# Reading a minibinder's interface with a staphylococcal toxin-domain protein

The target was a Bacterial toxin 50 domain-containing protein from Staphylococcus pseudintermedius, possibly just one domain of it: MKNNKGIKVELNPNKQNRHQLGHKLYEDYKKKNLQKGLPIPSYTELDNNELNSFIQQKTGSGRLIASDTGEWRNKEVIDFGKDIGKVNINGKFITTKWGIVHYSKTGTHVIPKKED

The starting design was a helical minibinder of 64 residues: SNYSESIARNFIKAYRKVILKARGGGEEVTPEEEAEEAKIYEIVKHMSAAEIIEMIIKLRHLLQ

In silico complex, binder last:
């Protein structure tokens, strides 16, 4: 069993800003993907404070992603109930209310995903 | 602080589903079950987020 001590639910801006539309860290990530022939990354449009507020409210309410043996993989699919950004599906950017929340001991970040 | 109470409430929601399934259904817990839930909530809300989440996973597995 993996040791989960010290998971921090609060959003980590340094991690989130890599996925936030208009942020330099997102533009760098996008540039790297394009250079490698990878898709333009999905991005959040809802600001970090509001994303964090929803994470605080909804943590544990979504689909908790676990391994085949039931070990939690520190990810959760959450319906934020409000548009959070766009997901890139085969080159098309689709507005979504859904996100995958990534948990770590230094905080959380969310990446938009298509509706469950 | 606030997130531990939120996660604890989500644990109780999962726990309640298990109770209702175990006794063959129904829409609401009894007053006795509600009192037990309150005791469990007070314990759980002081646990770490990771511990509570692992317990939610185990409860949901029981519902399968």

The site consisted mostly of loops. Binder helix 1 lay against target V9, the helical Q56 and Q57, and the loop from T59 to S61. Helix 3 met target N4, I7 and the hydrophobic pair L64 and W72, and reached the backbone of G60 and G62.

All structures and binding outcomes here were computed predictions, not measurements. Each variant was built on the running best, initially the starting design, and mutations always refer to the binder.

## 1. Y3→I

Y3, near the beginning of helix 1, rested against target V9 and Q56. With isoleucine there, the design was predicted to bind worse. The variant could not be placed reliably on the target, so contacts offered no explanation.

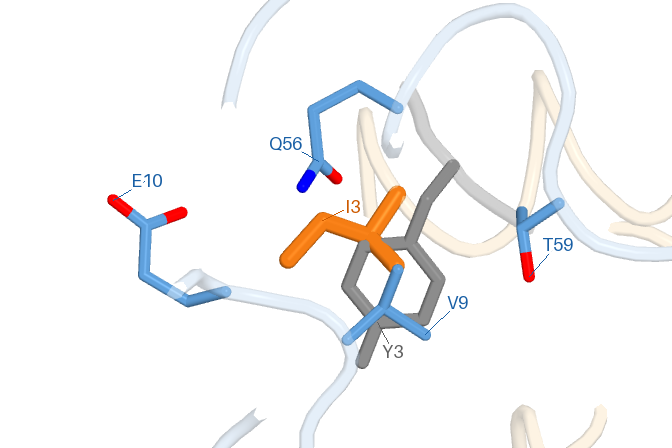
Y3→I near target V9, Q56 and T59, with the old side chain gray, the new one orange and target residues blue. Only one of the repeated predictions is pictured each time, with dashes for its possible hydrogen bonds; the text follows the consensus of the predictions, so the two can differ.

## 2. A50→Q + I56→M

On helix 3, A50 touched target N4 and I7, while I56 touched L64. The pair was predicted to diminish binding and left the binder's position uncertain. Either longer side chain might have crowded the interface.

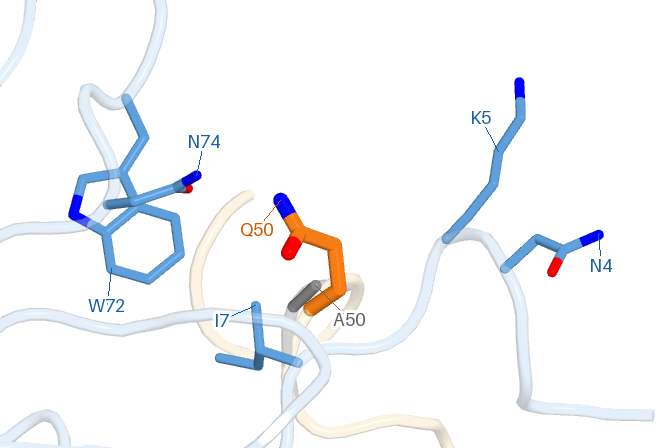
A50→Q beside target N4, K5, I7 and W72.

## 3. I7→Y

Binder I7 leaned on target T59. Tyrosine was predicted to be damaging. No dependable complex emerged, but the aromatic ring was plausibly too bulky for a position facing this threonine.

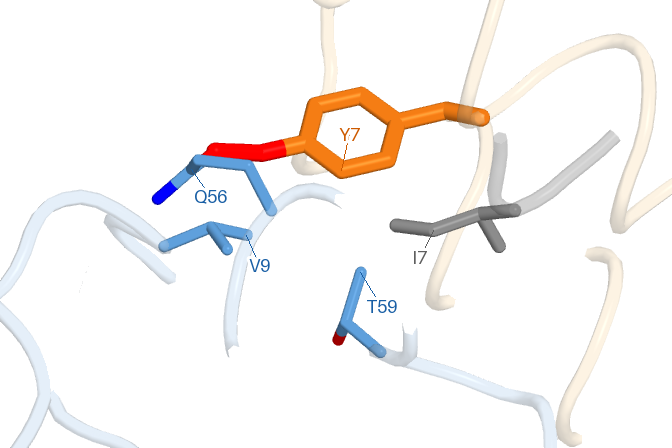
I7→Y with target V9, Q56 and T59.

## 4. I56→N

Binder I56 made a hydrophobic contact with target L64. The asparagine variant was predicted to bind worse, with no clear placement. An amide probably made a poor partner for leucine, having no methyl group to set against it.

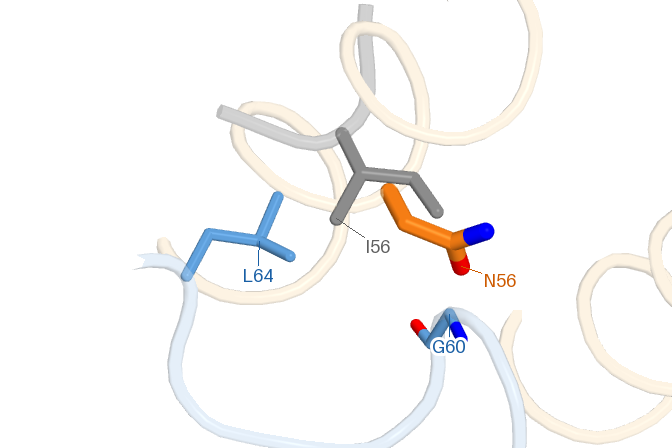
I56→N next to target G60 and L64.

## 5. I53→T

I53, on helix 3, sat against target L64 and W72. Threonine was predicted to diminish binding greatly. The modelled arrangement was unreliable, though a smaller, more polar residue would likely have covered this hydrophobic patch poorly.

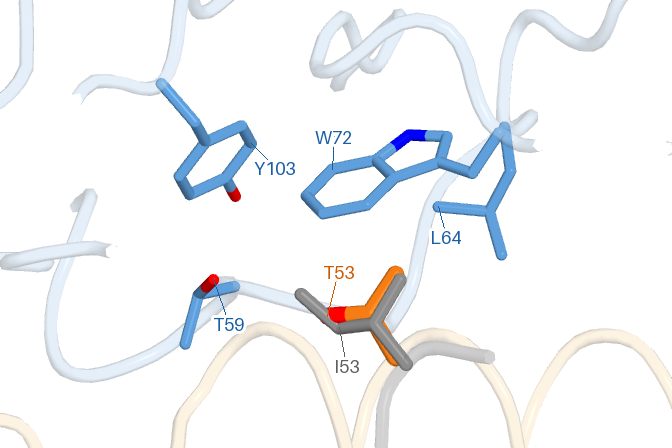
I53→T among target T59, L64, W72 and Y103.

## 6. N10→I + E54→L

Binder N10 hydrogen-bonded to the backbone of target T59 and touched G60 and S61, while binder E54 hydrogen-bonded to target N4. Replacing both was predicted to be damaging, so the starting design remained the running best. There was no trustworthy structure to inspect. Neither new side chain could form hydrogen bonds, and either loss might have mattered.

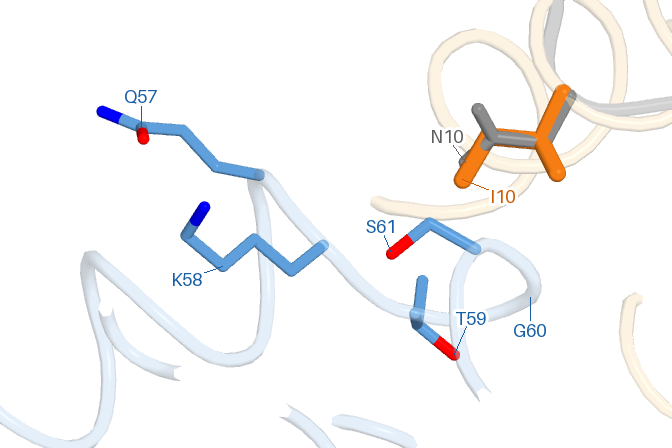
N10→I, overlaid on the earlier design's pose, beside target T59, G60 and S61.

## 7. I53→L

Binder I53, in contact with target L64 and W72, became its isomer leucine. This variant was predicted to bind better and became the running best. L53 kept both partners and also reached target T59 and Y103, while binder A50 picked up target K5. Moving the branch one carbon farther from the backbone apparently let the same hydrophobic volume fit the patch more fully.

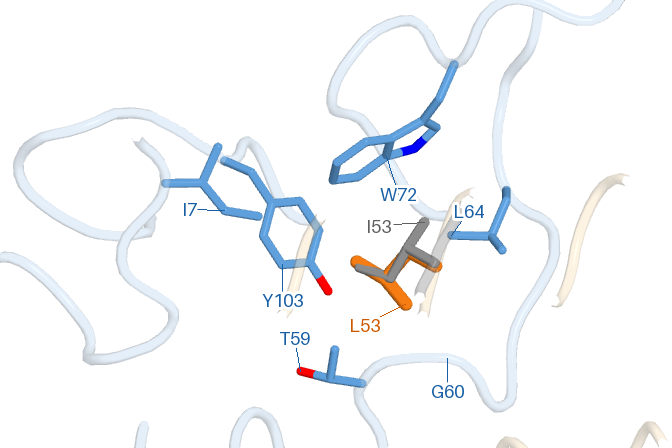
I53→L among target T59, L64, W72 and Y103.

## 8. N2→W + L53→Y

Binder N2 had no lasting partner, whereas L53 touched target T59, L64, W72 and Y103. The double mutant was predicted to bind far worse and could not be positioned with confidence. Tyrosine overfilling the space at position 53 seemed the likelier cause, although the tryptophan could not be excluded.

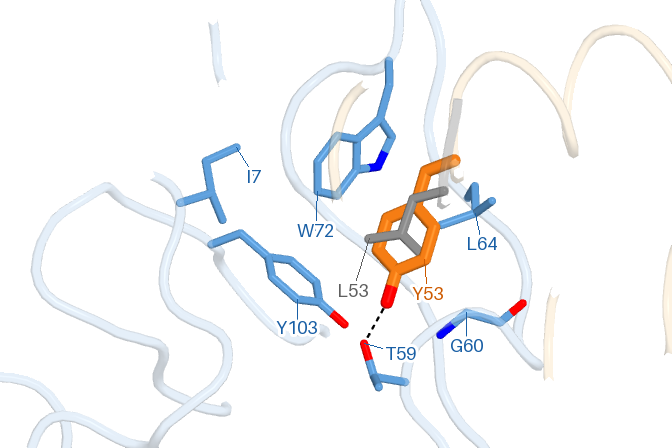
L53→Y with target T59, L64, W72 and Y103.

## 9. N2→E

Binder N2, which made no consistent contact, received a negative charge. The mutation was predicted to be tolerated but was not carried forward. E2 also found no stable partner, suggesting a peripheral position. Binder A50 lost its contact with target K5 at no evident cost.

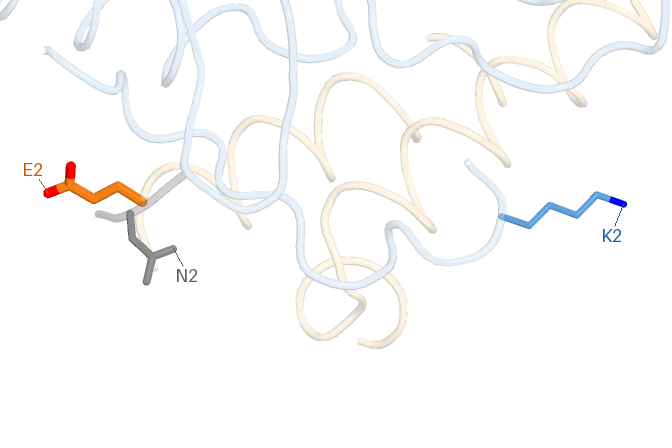
N2→E shown with target K2.

## 10. R60→Q

R60, late in helix 3, hydrogen-bonded to the backbone of target G60 and G62. Glutamine was predicted to boost binding and joined the running best. Its hydrogen bonds went to the backbone of target G62 and L64. An arginine side chain only donates hydrogen bonds, whereas the shorter amide can both donate and accept, which may have matched this loop better.

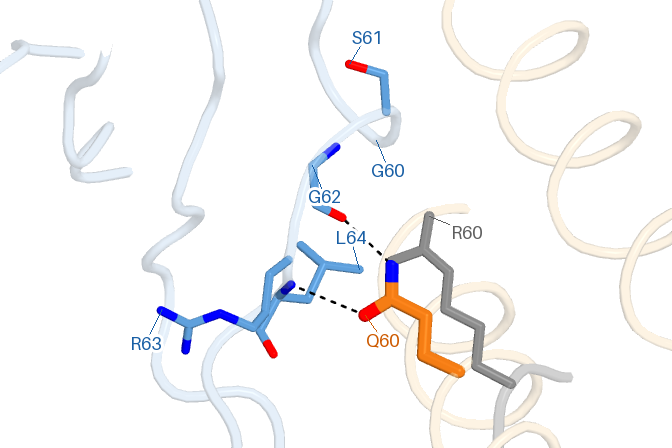
R60→Q along the target loop from G60 to L64.

## 11. Y3→S + I7→L

On helix 1, Y3 contacted target V9 and Q56, and I7 contacted T59. Together the mutations were predicted to be advantageous, and both were kept.

S3 still touched target V9 and now hydrogen-bonded to Q56, while L7 stayed on T59. Farther away, binder Q60 settled against target L64 and binder H61 against G70. Binder S6 traded its bond to the target Q57 backbone for packing, and L53 lost target T59. The binder may have reseated slightly, but neither mutation could be credited alone.

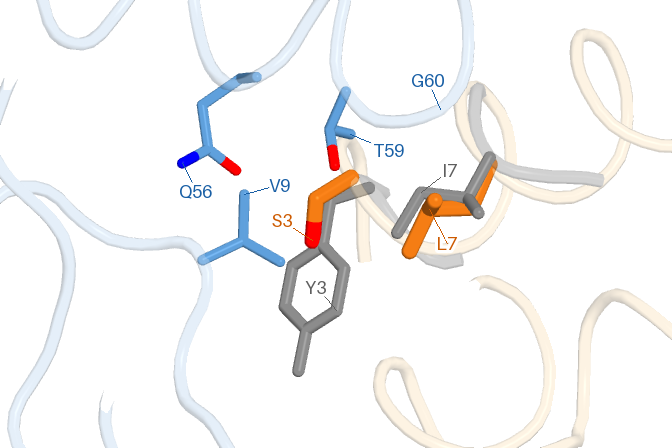
Y3→S + I7→L facing target V9, Q56 and T59.

## 12. L7→Y

Binder L7 lay against target T59. With tyrosine, the design was predicted to bind far worse. Y7 touched target V9 as well as T59, but binder L53 and Q60 no longer packed against target L64, and H61 left target G70. The ring probably levered helix 3 out of place, so a local gain came with distant losses.

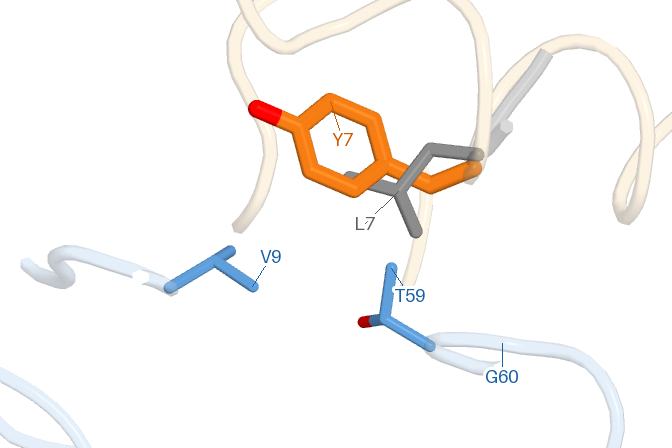
L7→Y beside target V9, T59 and G60.

## 13. N2→D

Binder N2 still lacked a regular partner. Aspartate was predicted to leave binding about the same and was not adopted. D2 only grazed target Q56, as might be expected at the rim of an interface.

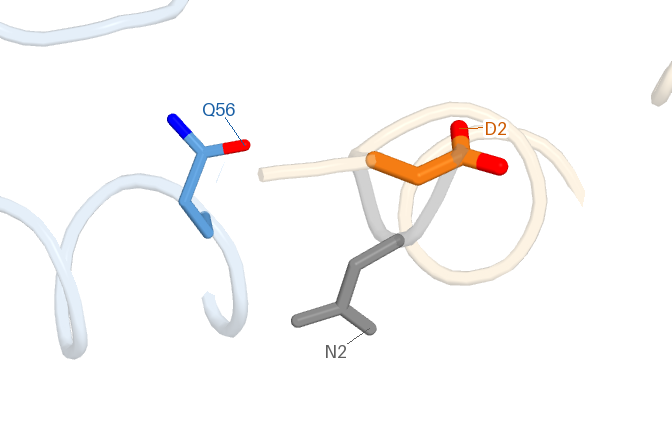
N2→D near target Q56.

## 14. A49→N + E54→S

In the running best, A49 touched target I7, and E54 formed a salt bridge with target K5. This combination was predicted to diminish binding. N49 hydrogen-bonded to the target I7 backbone and touched I7 and V9, but S54 held no lasting contact. Losing the charge pair may have outweighed those gains, or asparagine may itself have suited the helix poorly.

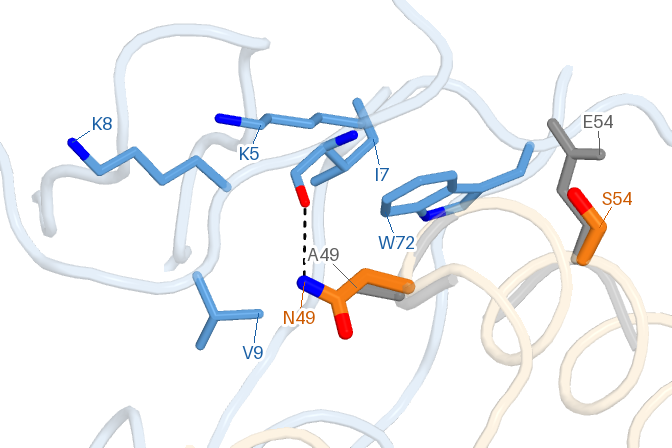
A49→N + E54→S with target K5, I7, V9 and W72.

## 15. N10→I + Q60→G

Both binder amides gripped the target's backbone, N10 at Q57 and T59, and Q60 at G62 and L64. Their replacement was predicted to be severely damaging, and no credible bound arrangement resulted. Removing hydrogen bonds from both helices probably released the loop, and glycine may also have destabilized helix 3.

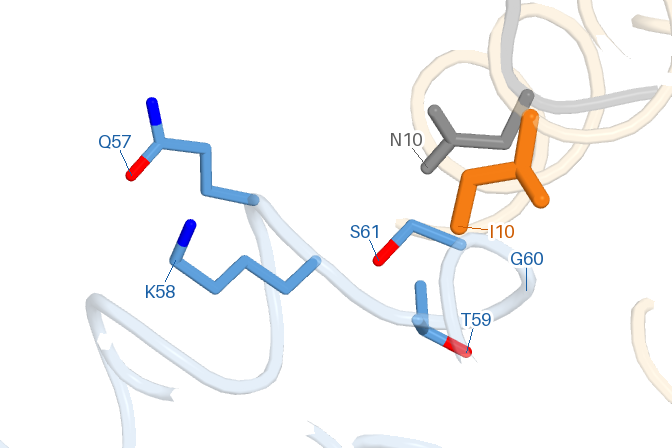
N10→I, superimposed on the earlier design's pose, along target Q57 to S61.

## 16. N10→Q + I57→F

Binder N10 bonded to the backbone of target Q57 and T59, while I57 contacted target L64, A66 and W72. The pair was predicted to be tolerated, leaving the running best unchanged. Q10 stayed against target G60 and S61 without those bonds, and F57 added target G70 and E71. Among other shifts, binder L53 lost target L64. Gains and losses may have cancelled.

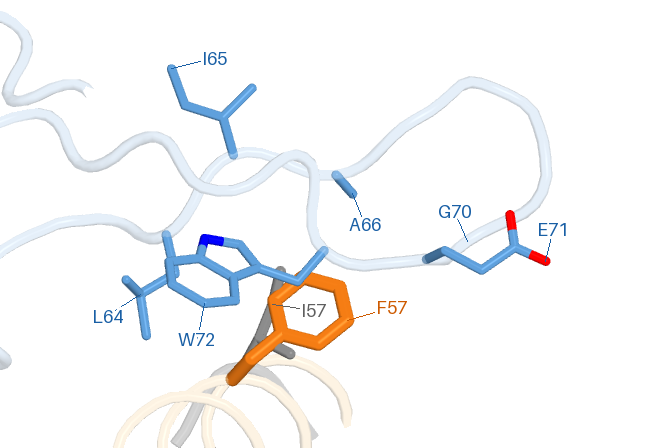
I57→F among target L64, A66, G70, E71 and W72.

## 17. N2→Q + N10→H

Binder N2 was unengaged, and N10 held the target backbone at Q57 and T59. Predicted binding hardly changed, and neither mutation was kept. Q2 reached target Q56 and Q57, while H10 touched G60 and S61 without hydrogen bonding. Binder S6 moved its backbone bonding from target Q56 to Q57 and T59, perhaps compensating.

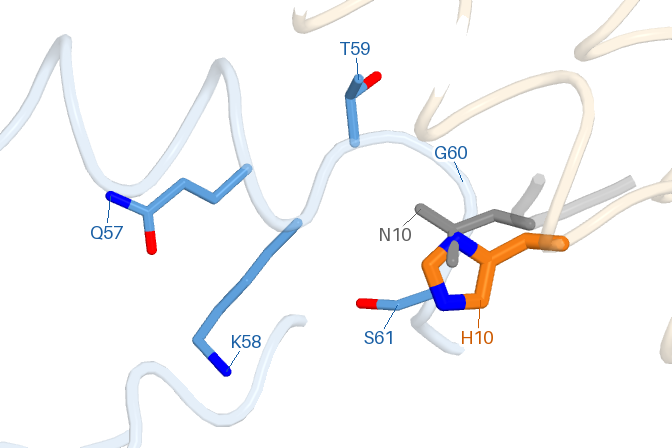
N10→H along target Q57 to S61.

## 18. I56→T + I57→L

On helix 3, I56 touched target G60 and L64, and I57 touched L64, A66 and W72. The variant was predicted to bind better and became the running best.

T56 retained only target L64, and L57 kept its predecessor's partners. Binder E54 gained target W72, while L53 lost target L64. These contacts did not clearly explain the gain. Leucine may have fitted more comfortably, and threonine, unlike asparagine, preserved isoleucine's branching and a methyl group, but their effects were not separated.

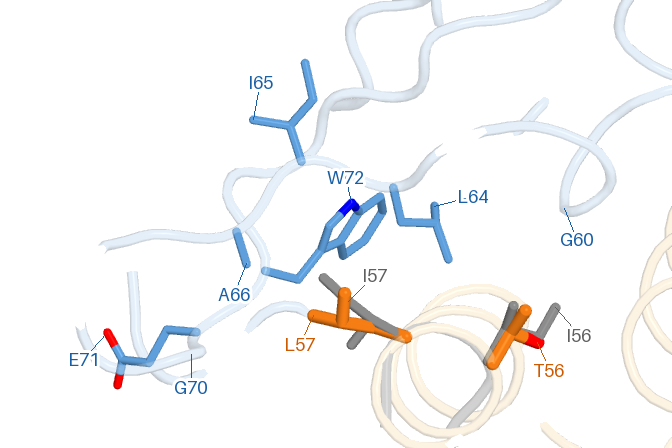
I56→T + I57→L facing target G60, L64, A66 and W72.

## 19. N10→H + A50→I

Binder N10 bonded to the target T59 backbone and touched G60 and S61, while A50 met target N4, K5 and I7. The mutations were predicted to be neutral and were not retained. H10 preserved asparagine's contacts and added target K58, and I50 exchanged target N4 for W72. Both sites apparently had room for these larger residues.

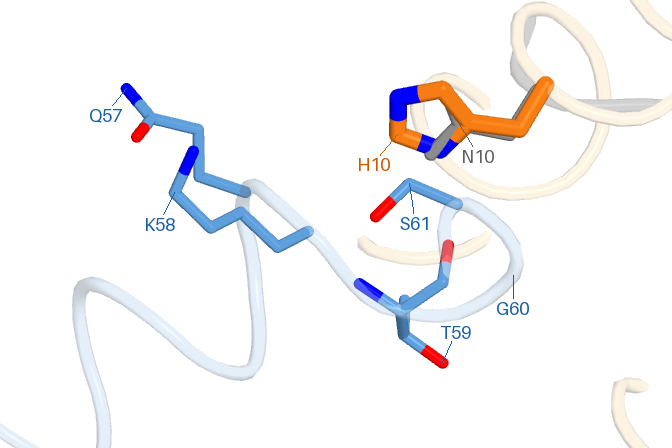
N10→H beside target K58, T59, G60 and S61.

## The best design and what the target wants

The overall best carried Y3→S + I7→L + I53→L + I56→T + I57→L + R60→Q: SNSSESLARNFIKAYRKVILKARGGGEEVTPEEEAEEAKIYEIVKHMSAAEILEMTLKLQHLLQ

It was predicted to bind far better than the starting design, and its interface was modelled with confidence.

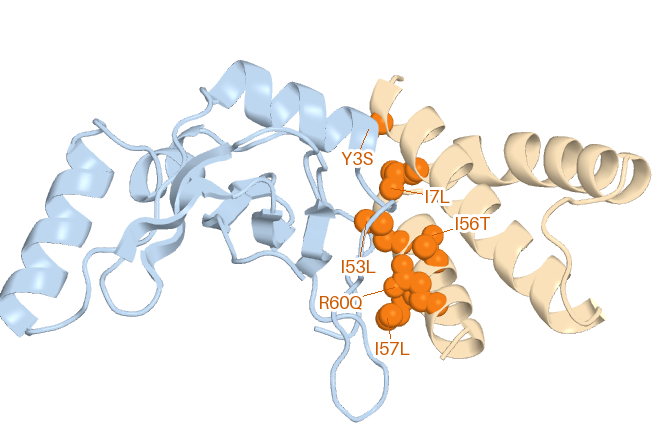
The whole final complex, with the target pale blue, the binder pale orange and side chains that differ from the start as orange spheres.

The predictions favored medium-sized aliphatic side chains on the target's hydrophobic patch, with binder L53 against W72 and Y103, and binder L57 against L64, A66 and W72. A compact branched residue suited binder position 56. On helix 1, they favored leucine at position 7 against target T59, together with serine at position 3 bonding to Q56.

Along the target's backbone from Q56 to L64, they favored hydrogen-bonding partners, supplied by binder S6, N10 and Q60. Only leucine at 53 and glutamine at 60 were isolated as improvements. Binder position 2 accepted several polar residues, and position 10 accepted histidine or glutamine in paired mutations.

The predictions disfavored tyrosine at binder position 7, threonine at 53, isoleucine at 3 and asparagine at 56. Less certainly, because the mutations came in pairs, they also argued against tyrosine at 53, losing glutamate at 54, and stripping the polar side chains from 10 and 60.